# Reshaping a nanobody against a sulfur carrier protein

The surface this nanobody covered was largely helical and rich in glutamate and aspartate, with a strand and loops at its edges. It belongs to the molybdopterin synthase sulfur carrier subunit from Actinomycetota.

Target: MTVTVRYFAGARAAAGVTTESREAASLAELVGQIVDDHGERLERVLTACSFLVDGTQTRDRSLVLSPGAVVDVLPPFAGG

Starting nanobody: EVQLVESGGGVVQPGGSLRLSCAASGFTISDYTMYWYRQAAGIERELIASIYRLGITVYVDSVKGRFTISRDNSENTMYLQMNSLRAEDTGLYYCARYPPTGGRRSSGAAYWGQGTLVTVSS

Backbone model:
């Protein structure tokens, strides 16, 4: 099951890429893959992030992903 | 060589408890995100819990409040404490680690144990 990950702001800096494709069935699996691959800096940034899954915001990492889902990694809004 | 060995499964009455163990070798368990999955007969295996490198835990709704994932880094072992067990929890339980891609984008291959059987008999 292929999903697309898009990184924004500090998450992009920590991941070192803008977008990538992953094979994951849930947000929890996706997050585990990207933190294991990109390292502890990304993992720390993600503790403050929210996610958009096909445009719907979630903090629930147990969410099941559909084939072709687009996951946006959004650090918290600046100033806050 | 990466190996994962699950243990602790057994037969238990509804409402009972079990603690599963996942002994890891060939890698340091705290360096990776670790997962528990279960598989009932004739059904695809499902993720039920995960623990991230920094210790954040995630559970699916069907086990929240009943199951607790943890790890003991000195024993290189992950655990799943299962309380308030129900008949629908019956299945083969696996622990897993996904391999890092080393910067490659499409690797999703997981390392799996052989599984440990949990039977909740009514």
């Amino acid at each position: 099951m292929t999903v697309t990950v898009r990184y924004f702001a500090g998450a992009r800096a920590a991941a070192g890429v803008t977008t990538e494709s992953r094979e994951a069935a849930s947000l929890a699996e996706l997050v585990g893959q990207i933190v294991d691959d990109h390292g502890e800096r990304l993992e720390r940034v993600l503790t403050a992030c929210s996610f958009l899954v096909d445009g719907t915001q979630t903090r629930d990492r147990s969410l099941v992903l559909s084939p072709g889902a687009v996951v946006d990694v959004l650090p918290p809004f600046a100033g806050g | 060589e990466v190996q994962l060995v699950e243990s602790g499964g057994g037969v238990v009455q509804p409402g009972g408890s079990l603690r599963l163990s996942c002994a890891a070798s060939g890698f340091t368990i705290s360096d990776y995100t670790m997962y528990w999955y279960r598989q009932a007969a004739g059904i695809e295996r499902e993720l039920i819990a995960s623990i991230y490198r920094l210790g954040i835990t995630v559970y699916v709704d069907s086990v929240k409040g009943r199951f607790t994932i943890s790890r003991d880094n000195s024993e290189n072992t992950m655990y799943l404490q299962m309380n308030s067990l129900r008949a629908e929890d019956t299945g083969l339980y696996y622990c897993a680690r996904y391999p890092p891609t080393g910067g490659r984008r499409s690797s999703g291959a997981a390392y799996w144990g052989q599984g440990t059987l949990v039977t909740v008999s009514s």

All structures and binding outcomes here were predicted, and none was checked by experiment. Each candidate was made from the best design so far, called the parent. Numbering is sequential along each chain and follows no antibody scheme.

## L54K

With L54K, in CDR2, predicted affinity fell sharply. Binder Leu54 had rested against target Glu40, Glu43 and Arg44, its backbone hydrogen-bonded to Glu43. Lysine might seem suited to those glutamates, but no reliable binding pose emerged, suggesting that leucine's nonpolar packing mattered more.

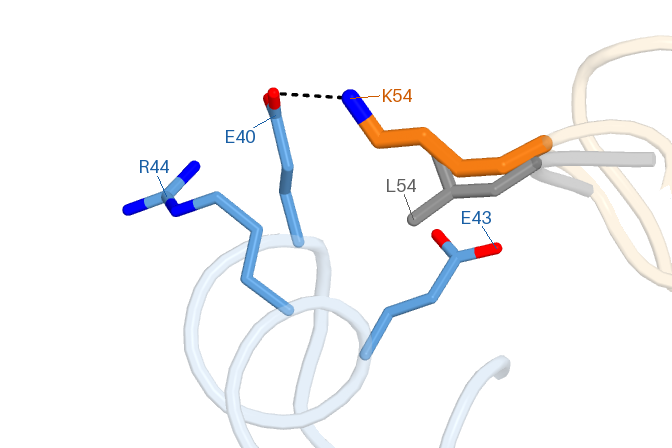
L54K beside target Glu40, Glu43 and Arg44, with the old side chain gray, the new one orange and target residues blue. Throughout, dashed lines are the polar contacts of just the one model drawn; the text counts only contacts that most of the models share.

## Y32D, L54T and G102L

Combining Y32D, L54T and G102L brought a large predicted loss and left the complex uncertain. Binder Tyr32 and Gly102 had only grazed target Asp36 and Asp37, respectively. Shortening binder Leu54 or adding an acid near target Asp36 could each have hurt.

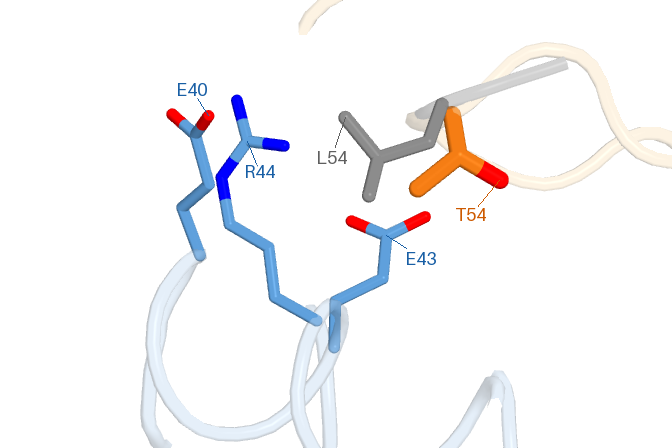
L54T overlaid on the parent's pose, with target Glu40, Glu43 and Arg44.

## P99I and R105Q

Computed binding went up greatly with P99I and R105Q, and this candidate became the parent. Binder position 99 had no lasting contact before or after, and Gln105 merely brushed target Ser21. Elsewhere, binder Tyr98 gained a hydrogen bond to target Arg22 and packing against Asp36, while binder Tyr52 reached target Arg61. The pair may have worked indirectly, letting CDR3 settle differently.

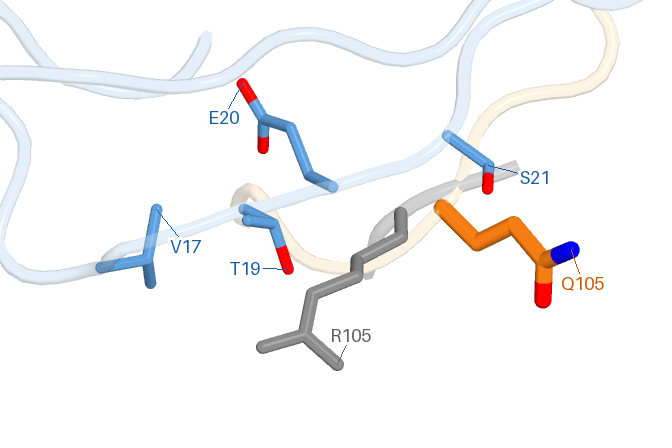
R105Q near target Val17, Thr19, Glu20 and Ser21.

## A110M

A110M, in CDR3, was predicted to be beneficial and was carried forward. Neither side chain touched the target consistently at this stage, and binder Tyr37 lost its packing against target Glu29, so the contacts did not explain the gain.

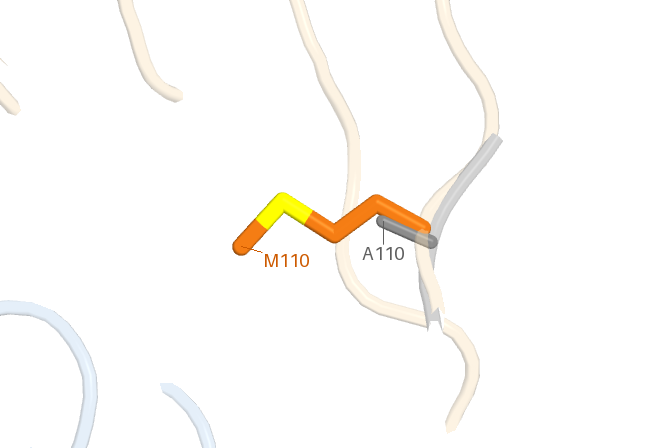
A110M, with no target residue close enough to draw.

## R53V, Y98K and G103Y

Together, R53V, Y98K and G103Y were predicted to be strongly deleterious, yielding no convincing complex. Binder Arg53 had formed a salt bridge with target Glu43, which valine cannot make. Binder Tyr98 had lain against target Gln33, Asp36 and Asp37, and the backbone of binder Gly103 had bonded to target Arg22. Disturbing any of these could have been costly.

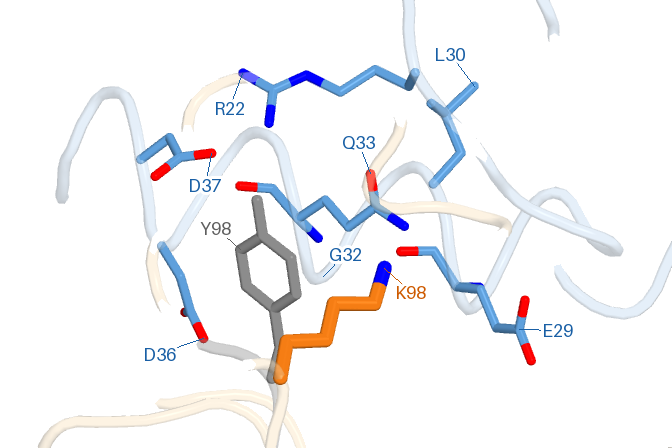
Y98K overlaid on the parent's pose, with target residues including Arg22, Gln33, Asp36 and Asp37.

## Y35R, I56E and R104A

Predicted affinity fell steeply after Y35R, I56E and R104A, and the nanobody could not be placed reliably. Binder Tyr35 had packed against target Glu29 and hydrogen-bonded to its backbone. Binder Ile56 and Arg104 had touched target Thr47 and Val17, respectively. With all three altered, the cause remained unresolved.

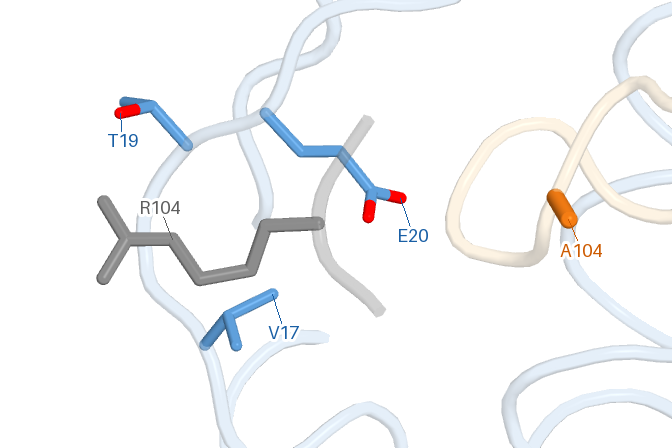
R104A overlaid on the parent's pose, near target Val17, Thr19 and Glu20.

## P100R and G108N

The pair P100R and G108N was predicted to be neutral and was not kept. Binder Arg100 added a hydrogen bond to the backbone of target Asp36, and binder Asn108 leaned on target Glu23. However, other CDR3 contacts with target Val17, Arg22 and Glu23 disappeared, perhaps cancelling those additions.

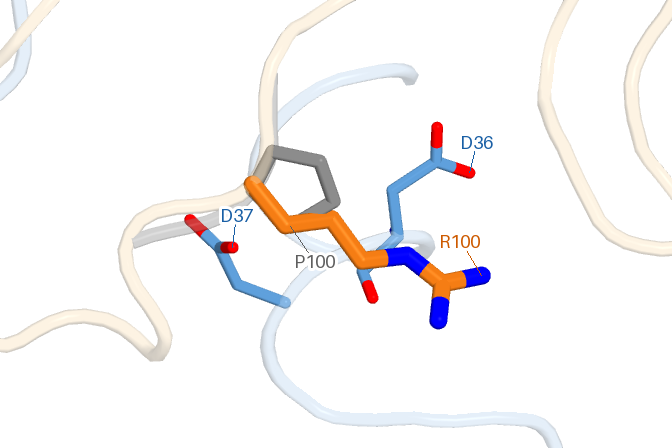
P100R beside target Asp36 and Asp37.

## Y52N and S107T

A large predicted loss followed Y52N and S107T. Binder Tyr52 had covered target Val31, Gly32 and Arg61 and hydrogen-bonded to the backbone of Ala28, whereas the smaller asparagine held no stable contact. Binder position 107 skimmed target Glu23 either way, making the missing ring the likelier cause.

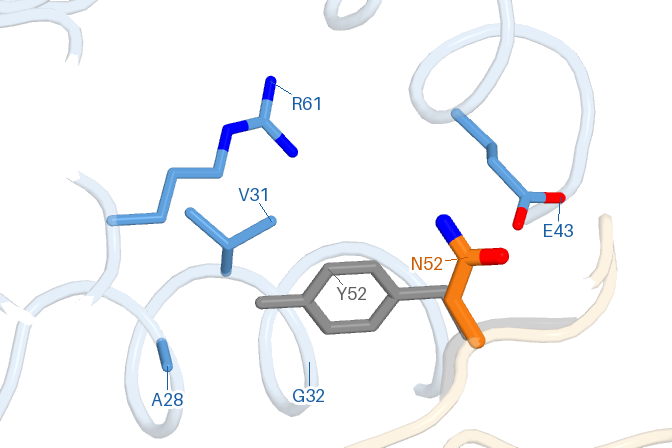
Y52N among target Ala28, Val31, Gly32, Glu43 and Arg61.

## D31S, I56A and A109N

Predicted affinity rose with D31S, I56A and A109N, and all three passed into the new parent. None of the new residues contacted the target steadily, and binder position 56 gave up its packing against target Thr47. The contacts offered no explanation, though removing an aspartate may have eased repulsion from this acidic target.

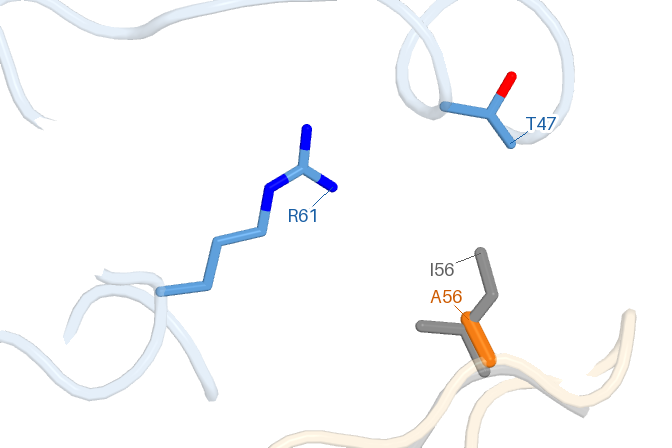
I56A near target Thr47 and Arg61.

## Y98T, P100K and S107H

Y98T, P100K and S107H sent computed binding far down. Binder Thr98 reached target Gly32 and Asp36 but lacked tyrosine's hydrogen bonds to Arg22 and Asp37. Contacts at the other two positions changed little, so threonine's shorter reach was a plausible cause.

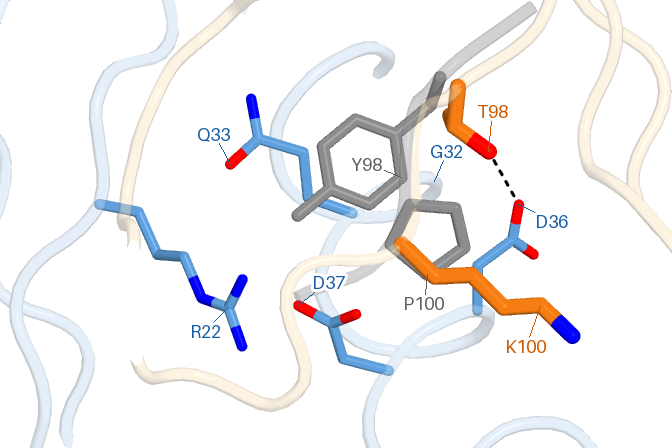
Y98T and P100K with target Arg22, Gly32, Gln33, Asp36 and Asp37.

## L54H

On its own, L54H produced a large predicted loss. Histidine added a hydrogen bond to target Glu43 and touched Thr47, but abandoned Glu40 and Arg44. Binder Arg53 also lost its backbone bond to target Glu43. The new polar contact apparently could not make up for leucine's fit.

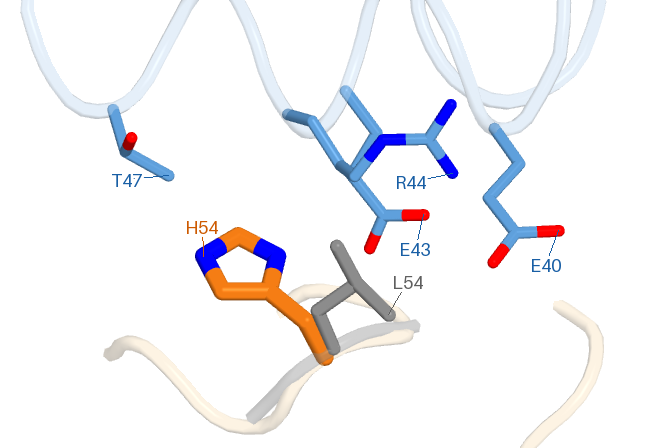
L54H beside target Glu40, Glu43, Arg44 and Thr47.

## Y98A and S107R

The candidate carrying Y98A and S107R fell far below the parent in predicted affinity. Neither new residue engaged the target steadily, and binder Tyr35, Pro100 and Thr101 each lost a contact along the target helix. This suggested that the ring of binder Tyr98 helped seat its neighbours, although its removal was not tested alone.

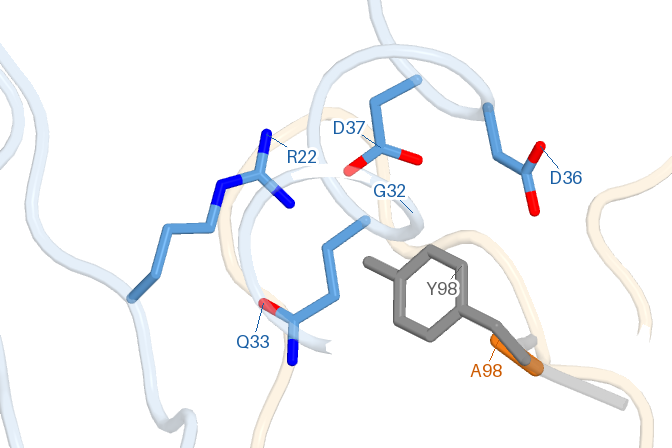
Y98A facing target Arg22, Gly32, Gln33, Asp36 and Asp37.

## Y52S, R104E and S106Y

Computed binding went down sharply with Y52S, R104E and S106Y. Binder Ser52 found target Glu43 but left Val31 and Gly32. Binder Glu104 lost arginine's contacts with target Val17 and Thr19 while adding negative charge. Binder Tyr106 gained packing but lacked serine's backbone bond to target Glu23. The damage may have been shared between both loops.

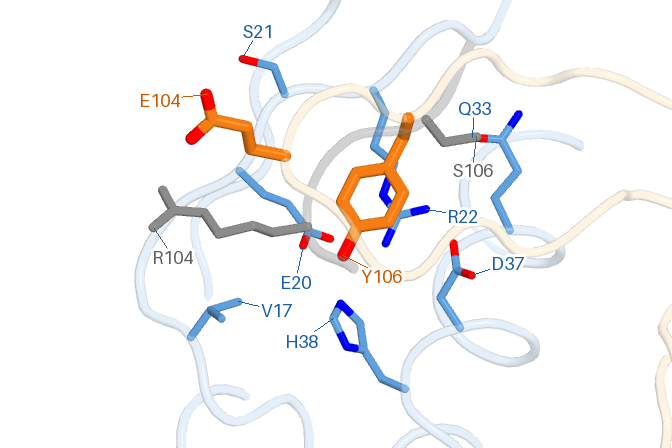
S106Y and R104E with target residues including Val17, Glu20, Arg22 and Asp37.

## V58Y and S106I

V58Y with S106I was predicted to be highly deleterious. Binder Tyr58 kept contact with target Ala28 and Arg61 but not Ser62. Binder Ile106, like tyrosine before it, lost the backbone bond to target Glu23, hinting that bulk here disturbed pairing with the strand.

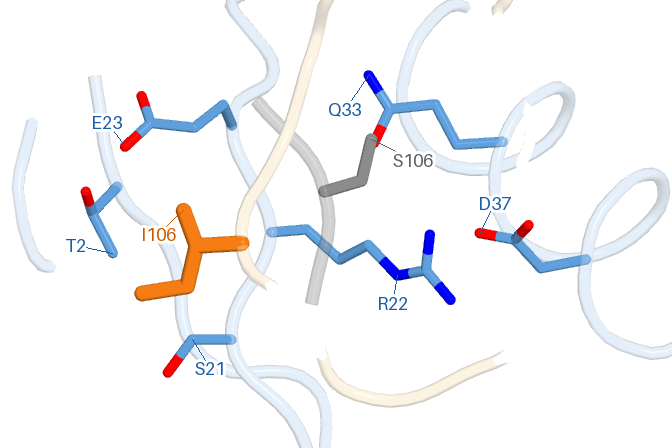
S106I with target residues including Ser21, Arg22 and Glu23.

## L54D

The single replacement L54D lowered predicted affinity greatly. Aspartate lost leucine's packing and set a negative charge beside target Glu43, which also lost its bond to the backbone of binder Arg53. Repulsion probably compounded the poorer fit.

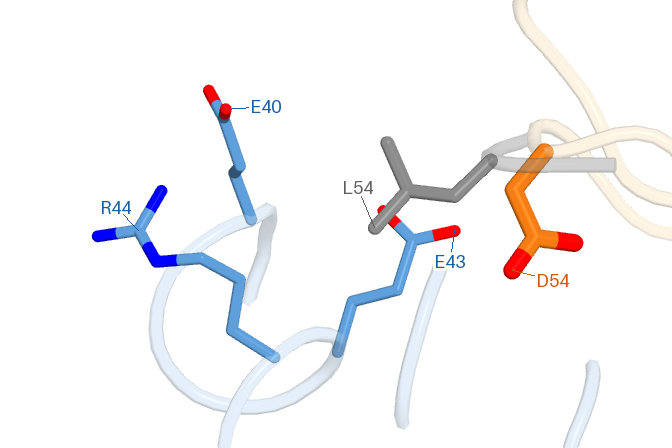
L54D beside target Glu40, Glu43 and Arg44.

## Y32R, L54I and T101S

Y32R, L54I and T101S gave a heavy predicted loss. Binder Arg32 stayed peripheral, and Ser101 preserved the hydrogen bonds to target Asp37. Binder Ile54, however, no longer reached target Glu40 or Arg44, and several CDR3 contacts vanished. Even leucine's isomer may have had an unsuitable shape, though this candidate did not isolate it.

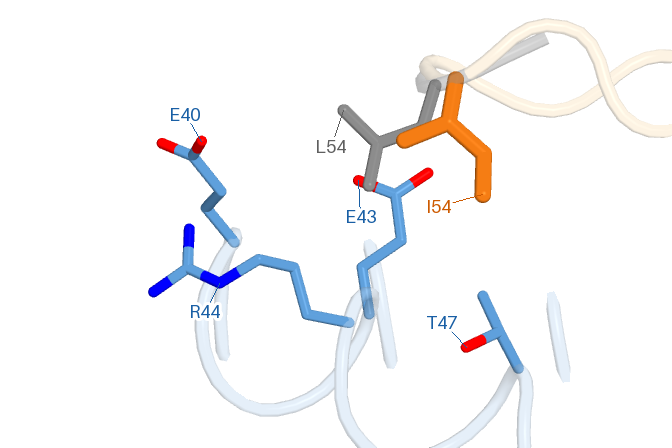
L54I beside target Glu40, Glu43, Arg44 and Thr47.

## What this target wants from a binder

The best design carried D31S, I56A, P99I, R105Q, A109N and A110M. Its interface was modelled with confidence, and its predicted binding far exceeded that of the starting nanobody.

Final nanobody: EVQLVESGGGVVQPGGSLRLSCAASGFTISSYTMYWYRQAAGIERELIASIYRLGATVYVDSVKGRFTISRDNSENTMYLQMNSLRAEDTGLYYCARYIPTGGRQSSGNMYWGQGTLVTVSS

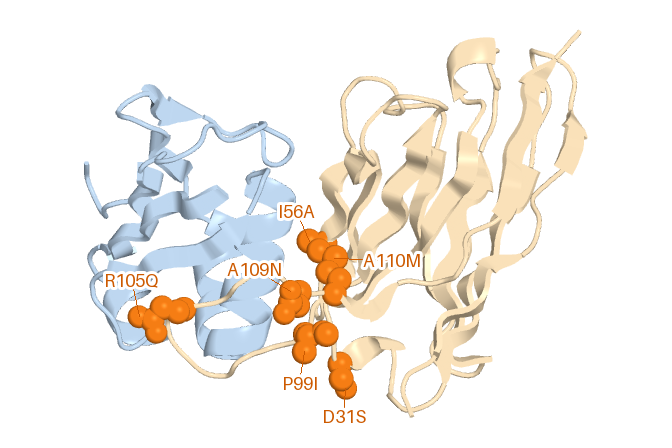
The final complex, with the target pale blue, the binder pale orange and side chains that differ from the start as orange spheres.

The predictions favored tyrosines at binder positions 52 and 98, combining broad packing on the target helix with hydrogen bonds. At binder position 54 they favored leucine across target Glu40, Glu43 and Arg44, the preference best supported by single replacements. Binder Thr33, Tyr35, Tyr37 and Thr101 supplied further hydrogen bonds to the helix, and compact Val58 met target Ala28, Arg61 and Ser62. Along the target strand, the favored binder kept small residues at 103 and 106 and arginine at 104.

Predicted gains came from replacing residues with little or no direct contact. The predictions argued against shrinking the central tyrosines, crowding the strand, or trading binder Leu54 for a charged or polar residue, even one that seemed to complement the acidic surface.